Biochemist: The target is a VOC domain-containing protein from Pseudomonadota, possibly a single domain of it: MKVAHVALWTADLAEQAAFWQEFFSAQVGEKYVSQNRPGFESHFVQLSEGASIELMTLPVLADALTNKEGCGWAHVAISVGSKADVEALASKAAERGILVAPPRMTGDGFYEAIVSDPDGNLIEITSD

The starting design is a 64-residue minibinder: SARAFLESFYRENREVLEAGRSSSISRAQKRRVRRALRELFRSGELSLAEYAKSPWVDLMRRLN

Modelled complex:
């Protein structure tokens, strides 16, 4: 078994797709417009390997009301290469005002930072 | 200034942020926070080392 994809809801599909393409250099697939769910649109985003990310929108979405340290999904972690690659992306995130947690060593020996996407979803960027 | 905005924003929204209710803060206000941090980093007024020790780390953890 392996993770096929993870999905997120976004209030602005174009803004979210641009973030993945510009920040992660991801390949953004063609927009899907649902025939069965009026106003549903999505993009699939592919990194160099691993699971894809599904970006989804509807015309009206409820705001997230959960505490970020509440029960549920916390973040997606993306392995981005070396410690230097983590530092470069963290600096890029800082210059975009989306750095949440600066790079640090974890207790289990990974070097990682946390960034925010346009909808406030947390993305952990980690060394291989 | 960007720093003055962040200080005022954090002070005025502390209860909302500490309660974990950042969803009650508008997307426009969240964008203003990100813009202010971007300005501080791009101008060189704030480094990553300084950010790590600043209240802005806590603000960003609670805002998102």
């Amino acid at each position: 078994m392996k993770v096929a994809h993870v999905a997120l809801w976004t209030a602005d599909l174009a803004e979210q797709a641009a973030f993945w393409q510009e920040f992660f250099s991801a390949q953004v697939g063609e927009k899907y417009v649902s025939q069965n769910r009026p106003g549903f649109e999505s993009h699939f985003v592919q990194l160099s390997e691993g699971a894809s990310i599904e970006l989804m929108t509807l015309p009206v979405l409820a705001d997230a009301l959960t505490n970020k340290e509440g029960c549920g999904w916390a973040h997606v972690a993306i392995s981005v290469g070396s410690k230097a690659d983590v530092e470069a992306l963290a600096s890029k995130a800082a210059e975009r005002g989306i750095l949440v947690a600066p790079p640090r060593m974890t207790g289990d020996g990974f070097y990682e930072a946390i960034v925010s996407d346009p909808d406030g979803n947390l993305i952990e960027i980690t060394s291989d | 200034s960007a720093r003055a905005f962040l200080e005022s924003f954090y002070r005025e929204n502390r209860e909302v942020l500490e309660a974990g209710r950042s969803s009650s803060i508008s997307r426009a206000q969240k964008r203003r926070v990100r813009r202010a941090l971007r300005e501080l980093f791009r101008s060189g007024e704030l480094s990553l080392a300084e950010y790590a020790k600043s209240p802005w780390v806590d603000l960003m953890r609670r805002l998102n």

Where do they meet?

Structural biologist: Every structure and binding outcome here is computed rather than measured. The binder's helix 2 lies against the target's Ala94 to Gly97 and reaches its acidic Glu15 and Asp119. Binder helices 3 and 4 cover the target loop from Ile98 to Pro102, and the binder's C-terminus meets a target strand at Ser116.

Biochemist: Does the variant with R34K and M60F bind less or more avidly than the starting design?

Structural biologist: Far less avidly, by prediction. Originally, binder Arg34 in helix 2 rests on target Gly97, and binder Met60 in helix 4 on target Ile98 and Val100. The variant cannot be placed reliably, so no new contacts reveal which edit is responsible. The starting design remains the running best.

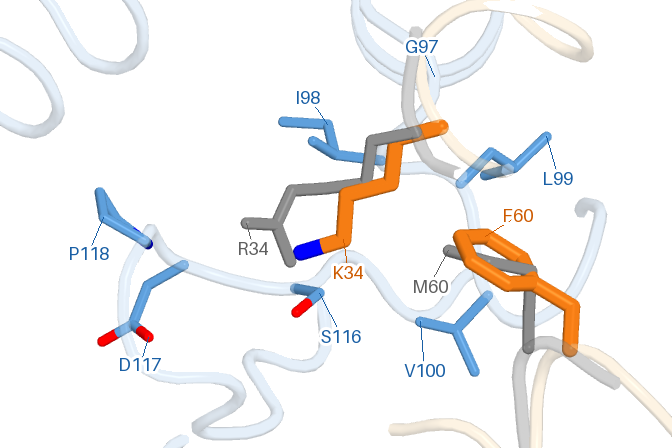
R34K and M60F, with old side chains gray and new ones orange, near target Gly97 to Val100 and Ser116 to Pro118 in blue. The close-ups each come from a single predicted structure, whose polar contacts are dashed; some don't hold up in repeat predictions, and the text doesn't count them.

Biochemist: What would you expect from R42A with N64Q?

Structural biologist: Expect weaker binding. Binder Arg42 in helix 2 lies against target Glu95 and hydrogen-bonds to its backbone; alanine does neither. At the binder's tail, Gln64 keeps the hydrogen bond to target Ser116 and trades target Gly120 for Lys68, Val100 and Leu122. Losing the arginine plausibly costs most, though it isn't isolated.

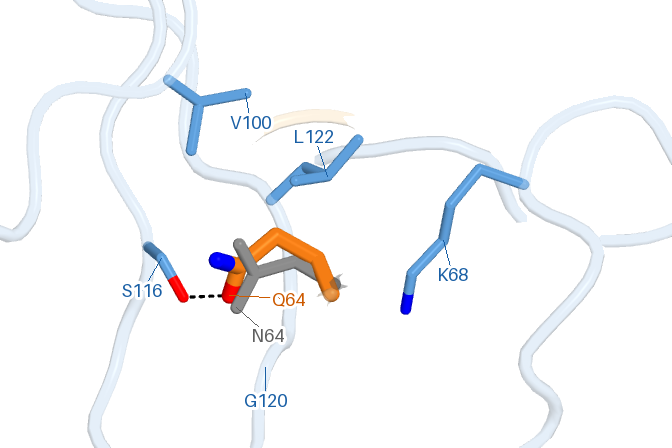
N64Q among target Lys68, Val100, Ser116, Gly120 and Leu122.

Biochemist: Would ordering R31K give me a better binder?

Structural biologist: Yes, a better one is predicted. Binder Arg31 in helix 2 only grazes target Glu15, whereas Lys31 forms a salt bridge with it. The charge is unchanged, so the shorter lysine may simply meet the carboxylate more comfortably. R31K enters the running best.

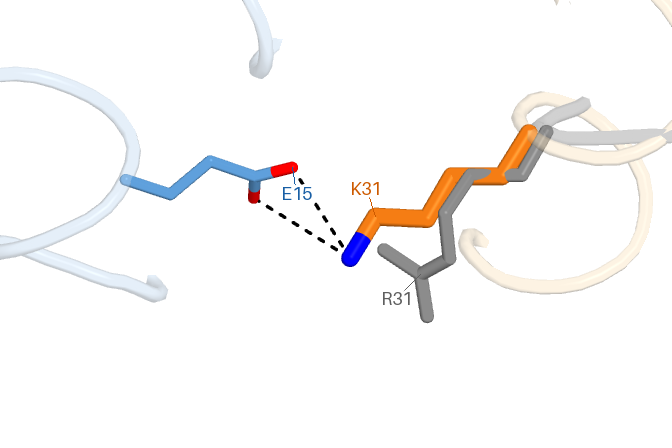
R31K beside target Glu15.

Biochemist: Assess whether F41Y with M60F damages binding.

Structural biologist: It does; predicted binding suffers badly. Binder Tyr41 in helix 2 sits on target Ala94 as phenylalanine does. Binder Phe60 adds target Leu99 to its contacts, while binder Tyr51 loses it. Competition between those rings, or an awkwardly buried new hydroxyl, could contribute.

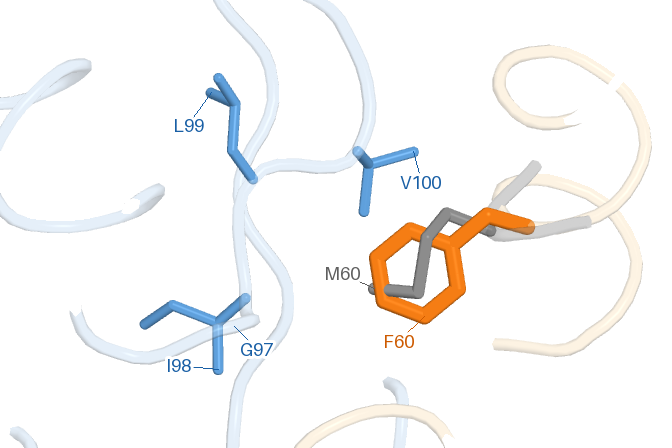
M60F against target Gly97, Ile98, Leu99 and Val100.

Biochemist: Does the variant with L48P and Y51L bind less or more avidly than the running best?

Structural biologist: Far less avidly in the model, with no dependable placement. In the binder's helix 3, Leu48 only brushes the target, but Tyr51 contacts target Leu99 and Pro102 and hydrogen-bonds to the backbone of Leu99 and Val100. A leucine side chain cannot make those bonds, and proline may disturb the helix, so either edit could be responsible.

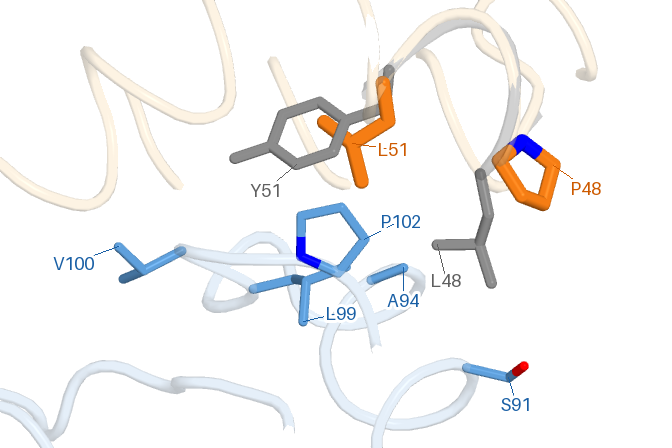
L48P and Y51L, overlaid on the earlier design's pose, near target Ser91, Ala94, Leu99, Val100 and Pro102.

Biochemist: What would you expect if R42K were applied?

Structural biologist: Expect much weaker binding. Binder Lys42 loses arginine's packing and backbone hydrogen bond at target Glu95, and binder Tyr51 loses its bond to target Val100. New contacts elsewhere with target Glu95 and Pro102 don't compensate. Positive charge alone seems insufficient; arginine's reach and broad hydrogen-bonding head probably matter.

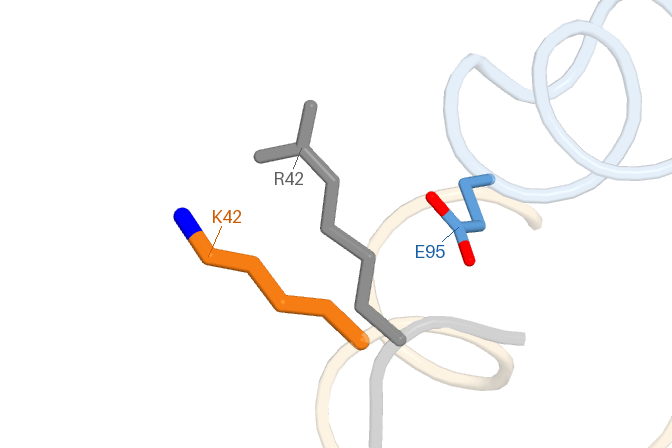
R42K beside target Glu95.

Biochemist: Would ordering K30A with R61Q give me a better binder?

Structural biologist: No, a worse one is predicted. Binder position 30 in helix 2 makes no lasting target contact either way. In helix 4, binder Arg61 sits near the like-charged target Arg104, whereas Gln61 rests on target Val100. That looks helpful, but binder Arg27 loses its salt bridge to target Glu15, which may outweigh it.

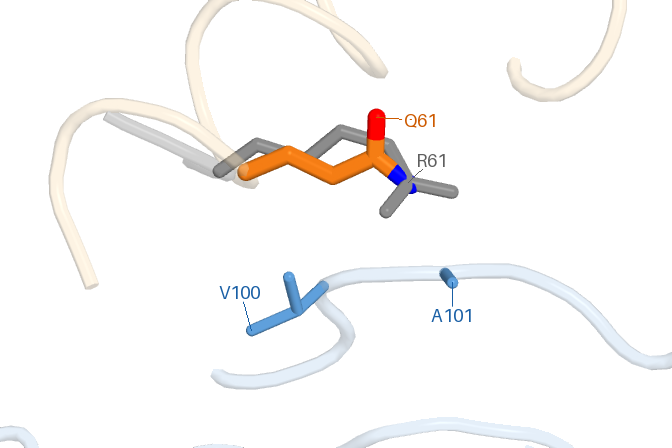
R61Q near target Val100 and Ala101.

Biochemist: Assess whether M60F alone damages binding.

Structural biologist: It does; modelled binding suffers. Binder Phe60 keeps methionine's contacts with target Ile98 and Val100 and adds Leu99, but binder Tyr51 comes off that leucine and binder Arg34 comes off target Gly97. The rigid ring apparently gains its contact by displacing its neighbours.

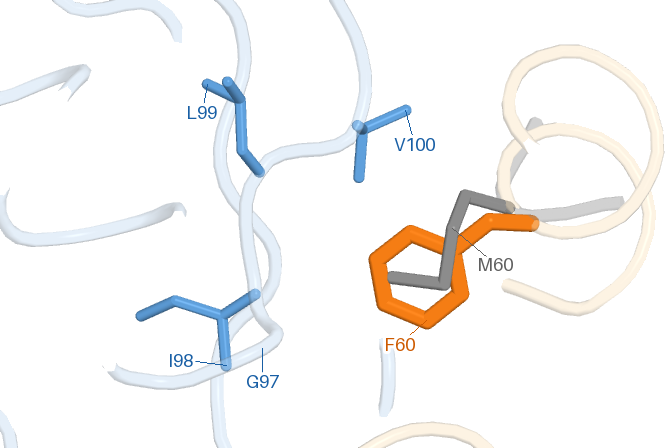
M60F beside target Gly97 to Val100.

Biochemist: Does the variant with R61E and N64Q bind less or more avidly?

Structural biologist: More avidly, by prediction. Binder Glu61 replaces the like-charge encounter at target Arg104 with a salt bridge to target Lys68 and contact with Val100. Binder Gln64 keeps its hydrogen bond to target Ser116, gives up a backbone bond to Lys68, and shifts from Gly120 to Val100 and Leu122. Charge complementarity is a tempting explanation, but the edits aren't separated. Both join the running best.

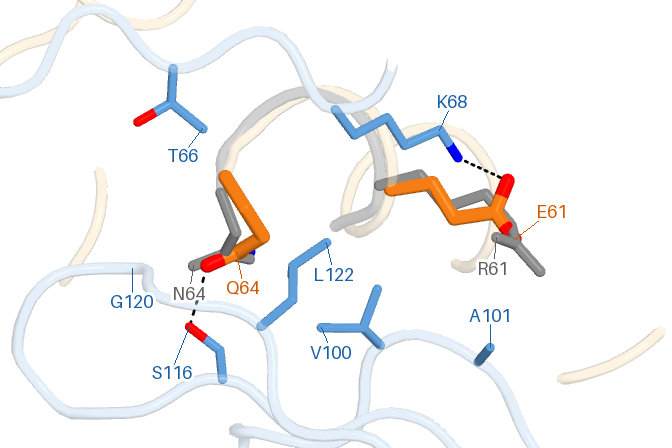
R61E and N64Q near target Lys68, Val100, Ser116, Gly120 and Leu122.

Biochemist: What would you expect from R38G with Q64N?

Structural biologist: Expect stronger binding. Binder Arg38 in helix 2 lies against target Glu95 and Arg96, while Gly38 scarcely reaches them. Binder Asn64 returns from target Val100 and Leu122 to Gly120, still bonded to Ser116, and binder Met60 loses target Val100. The contacts don't readily explain the gain, though removing bulk and positive charge beside target Arg96 might help. Both edits are carried forward.

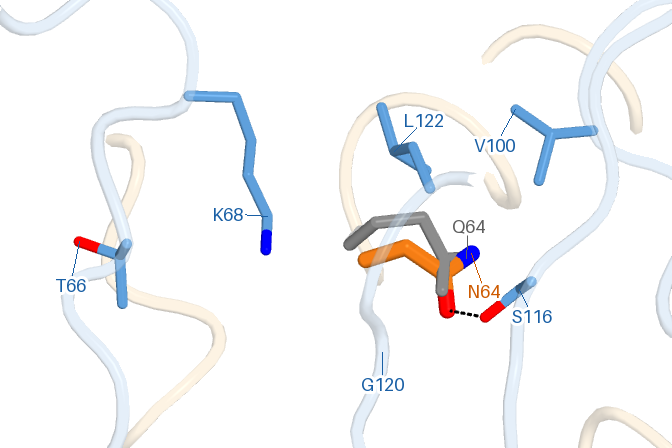
Q64N among target Lys68, Val100, Ser116, Gly120 and Leu122.

Biochemist: Would ordering M60F with N64Q improve on what I have now?

Structural biologist: No, the prediction is a worse binder. Binder Phe60 adds target Leu99 and binder Gln64 adds target Leu122, but binder Tyr51 loses its packing against target Leu99 and its bond to Val100. This resembles the crowding suggested by M60F alone.

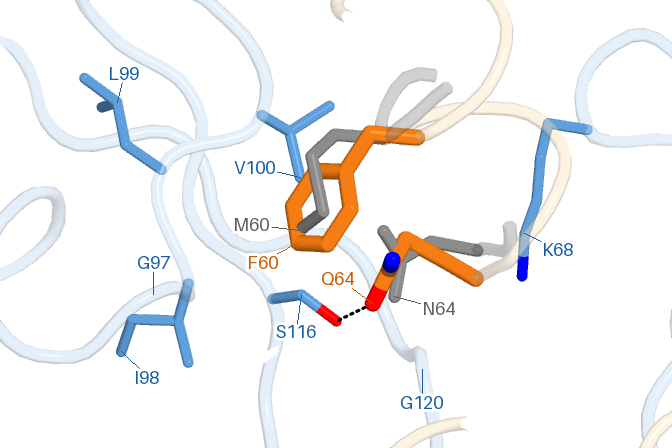
M60F and N64Q near target Lys68, Gly97 to Val100, Ser116 and Gly120.

Biochemist: Assess whether M60A damages binding.

Structural biologist: It doesn't; computed binding is about the same. Binder Ala60 gives up methionine's contact with target Ile98 and only skims Leu99 and Val100. Elsewhere, hydrogen bonds to target Thr66 and Val100 disappear as packing on Glu95 and Val100 appears. This position seems to tolerate a small side chain better than a ring. The running best keeps methionine.

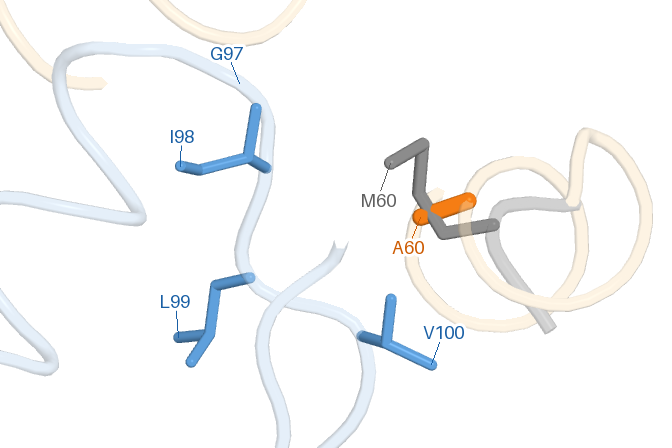
M60A beside target Gly97 to Val100.

Biochemist: Does the variant with G38K and F41K bind less or more avidly?

Structural biologist: Far less avidly, the model predicts, and no convincing complex forms. Binder Gly38 lies close to target Ala94 through Gly97, and binder Phe41 covers that alanine. The lysines put a long positive chain near target Arg96 and remove a hydrophobic contact; either could hurt.

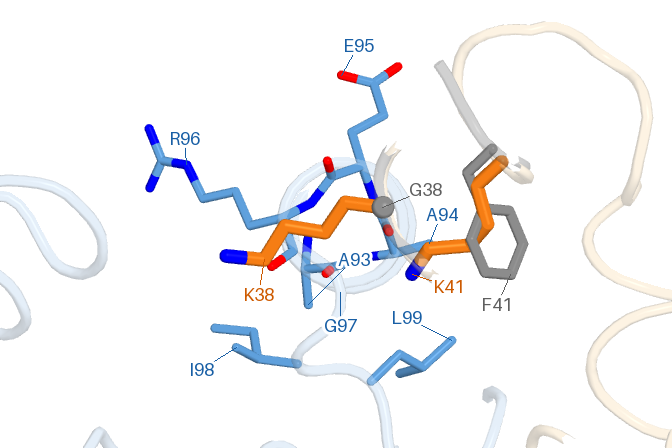
G38K and F41K, overlaid on the earlier design's pose, near target Ala93 to Leu99.

Biochemist: What would you expect from K31R with F41I?

Structural biologist: Expect much weaker binding. Binder Arg31 keeps the salt bridge to target Glu15 this time. Binder Ile41 still touches target Ala94 and adds Glu95, while binder Tyr51 loses its bond to target Val100. These modest shifts explain little. Branched isoleucine may fit less well than a flat ring, but K31R also undoes an earlier gain.

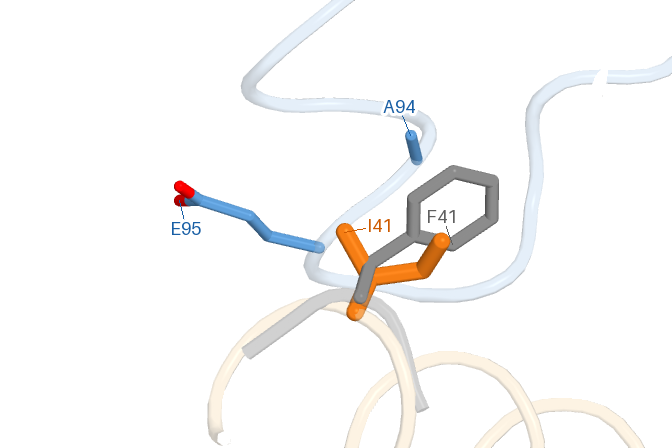
F41I against target Ala94 and Glu95.

Biochemist: Would ordering R27V give me a better binder?

Structural biologist: No, a worse one is expected. Binder Arg27 in helix 2 forms salt bridges with target Glu15 and Asp119. Short, uncharged valine holds no lasting contact, so the loss probably comes from abandoning those acids.

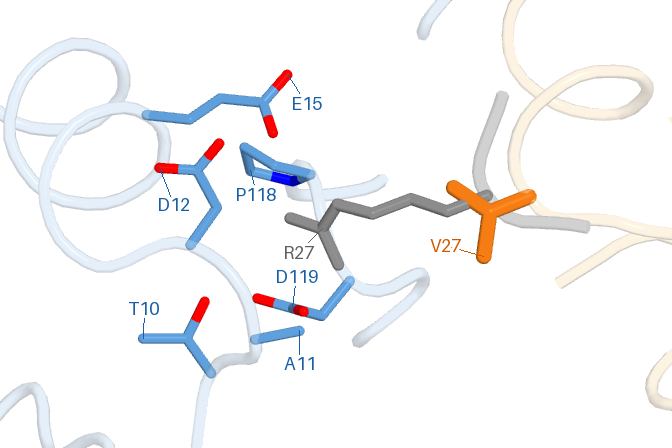
R27V near target Ala11, Asp12, Glu15, Pro118 and Asp119.

Biochemist: Assess whether G38E damages binding.

Structural biologist: It does; predicted binding suffers severely. Binder Gly38 just brushes target Ala94 through Gly97, and with glutamate the binder has no trustworthy placement. A carboxylate may be repelled by target Glu95 and the backbone carbonyls at that helix end. Size alone is an unlikely cause, since the starting design accommodates arginine.

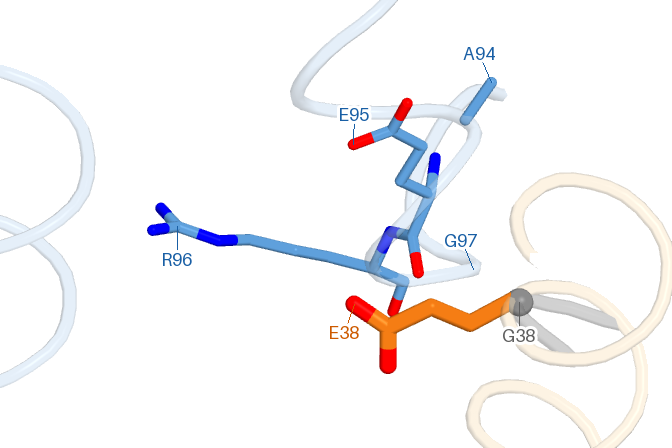
G38E, overlaid on the earlier design's pose, beside target Ala94 to Gly97.

Biochemist: Does the variant with R27K and N64D bind less or more avidly?

Structural biologist: Far less avidly, as modelled. Binder Lys27 loses arginine's salt bridges to target Glu15 and Asp119 and merely grazes Ala11. Binder Asp64 still hydrogen-bonds to target Ser116 and touches Gly120, but no longer packs against the serine. Lysine's shorter reach is a plausible cause, although the tail's added negative charge may share the blame.

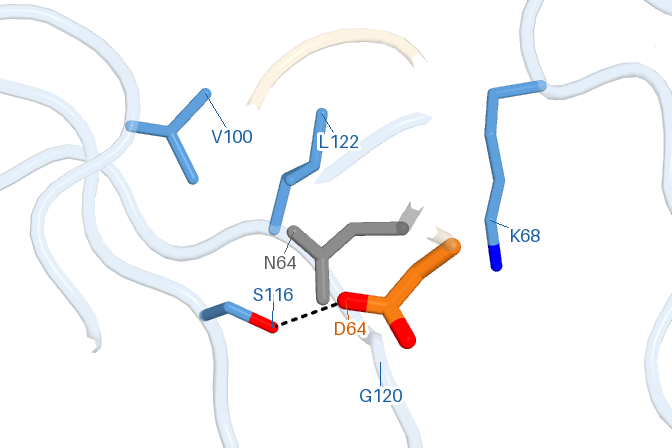
N64D among target Lys68, Val100, Ser116, Gly120 and Leu122.

Biochemist: What would you expect from R27N with L48S?

Structural biologist: Expect much weaker binding, with no well-defined complex. Asparagine lacks the length and charge with which binder Arg27 engages target Glu15 and Asp119. Binder Leu48 hardly touches target Ser91, Ala94 and Leu99, but serine there might loosen the binder's own packing.

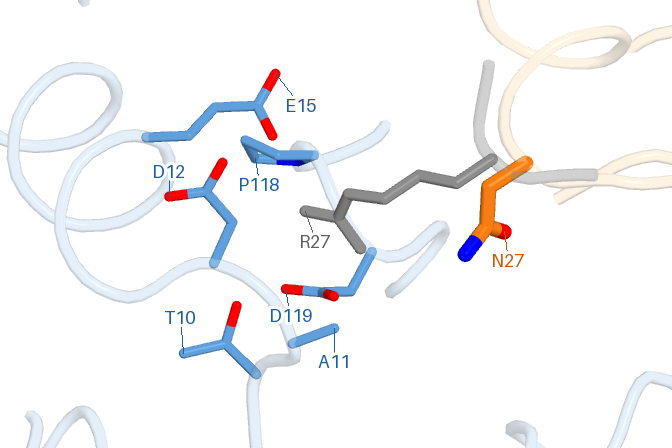
R27N near target Ala11, Asp12, Glu15, Pro118 and Asp119.

Biochemist: Would ordering R34Y with L37F give me a better binder?

Structural biologist: No, a far worse one is predicted. Binder Arg34 and Leu37 in helix 2 both rest on target Gly97, whereas Tyr34 and Phe37 make only glancing contacts. A glycine presents little besides backbone, and rigid rings may settle around it less closely than flexible chains do.

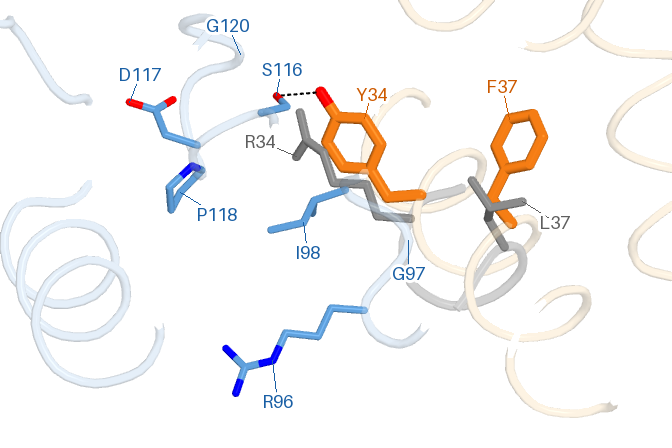
R34Y and L37F near target Arg96 to Ile98, Ser116 and Gly120.

Biochemist: Which design is best overall?

Structural biologist: The one carrying R31K, R38G and R61E, with binder Asn64 restored. Its interface is confidently modelled, and it is predicted to bind far better than the start: SARAFLESFYRENREVLEAGRSSSISRAQKKRVRRALGELFRSGELSLAEYAKSPWVDLMERLN

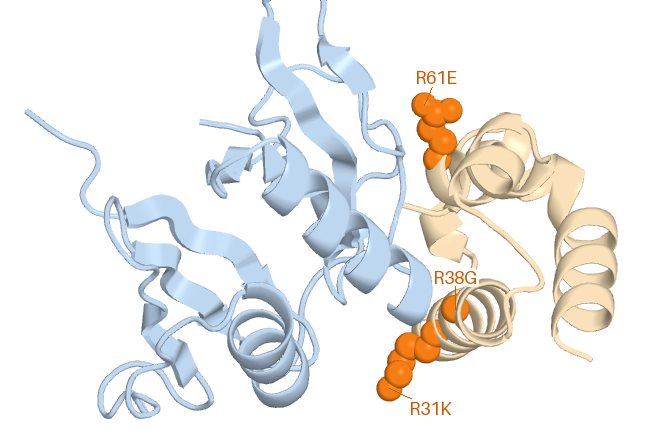
The whole final complex, with the target pale blue, the binder pale orange and side chains that differ from the start as orange spheres.

Biochemist: So what does this target want from a binder?

Structural biologist: The predictions favor particular positive side chains on binder helix 2: Arg27 for target Glu15 and Asp119, Lys31 for target Glu15, and Arg42 for the backbone of target Glu95. On evidence from paired edits, they also favor keeping binder Arg34 and Leu37 around target Gly97, binder Phe41 on target Ala94, and binder Tyr51 along the target loop at Leu99. Binder Gly38, Glu61 and Asn64 belong to the favored combination, with the asparagine bonded to target Ser116, though their individual gains aren't isolated.

Binder position 60 accepts methionine or alanine. The predictions argue against phenylalanine there, glutamate at binder position 38, aromatic rings at 34 and 37 together, and treating lysine and arginine as interchangeable.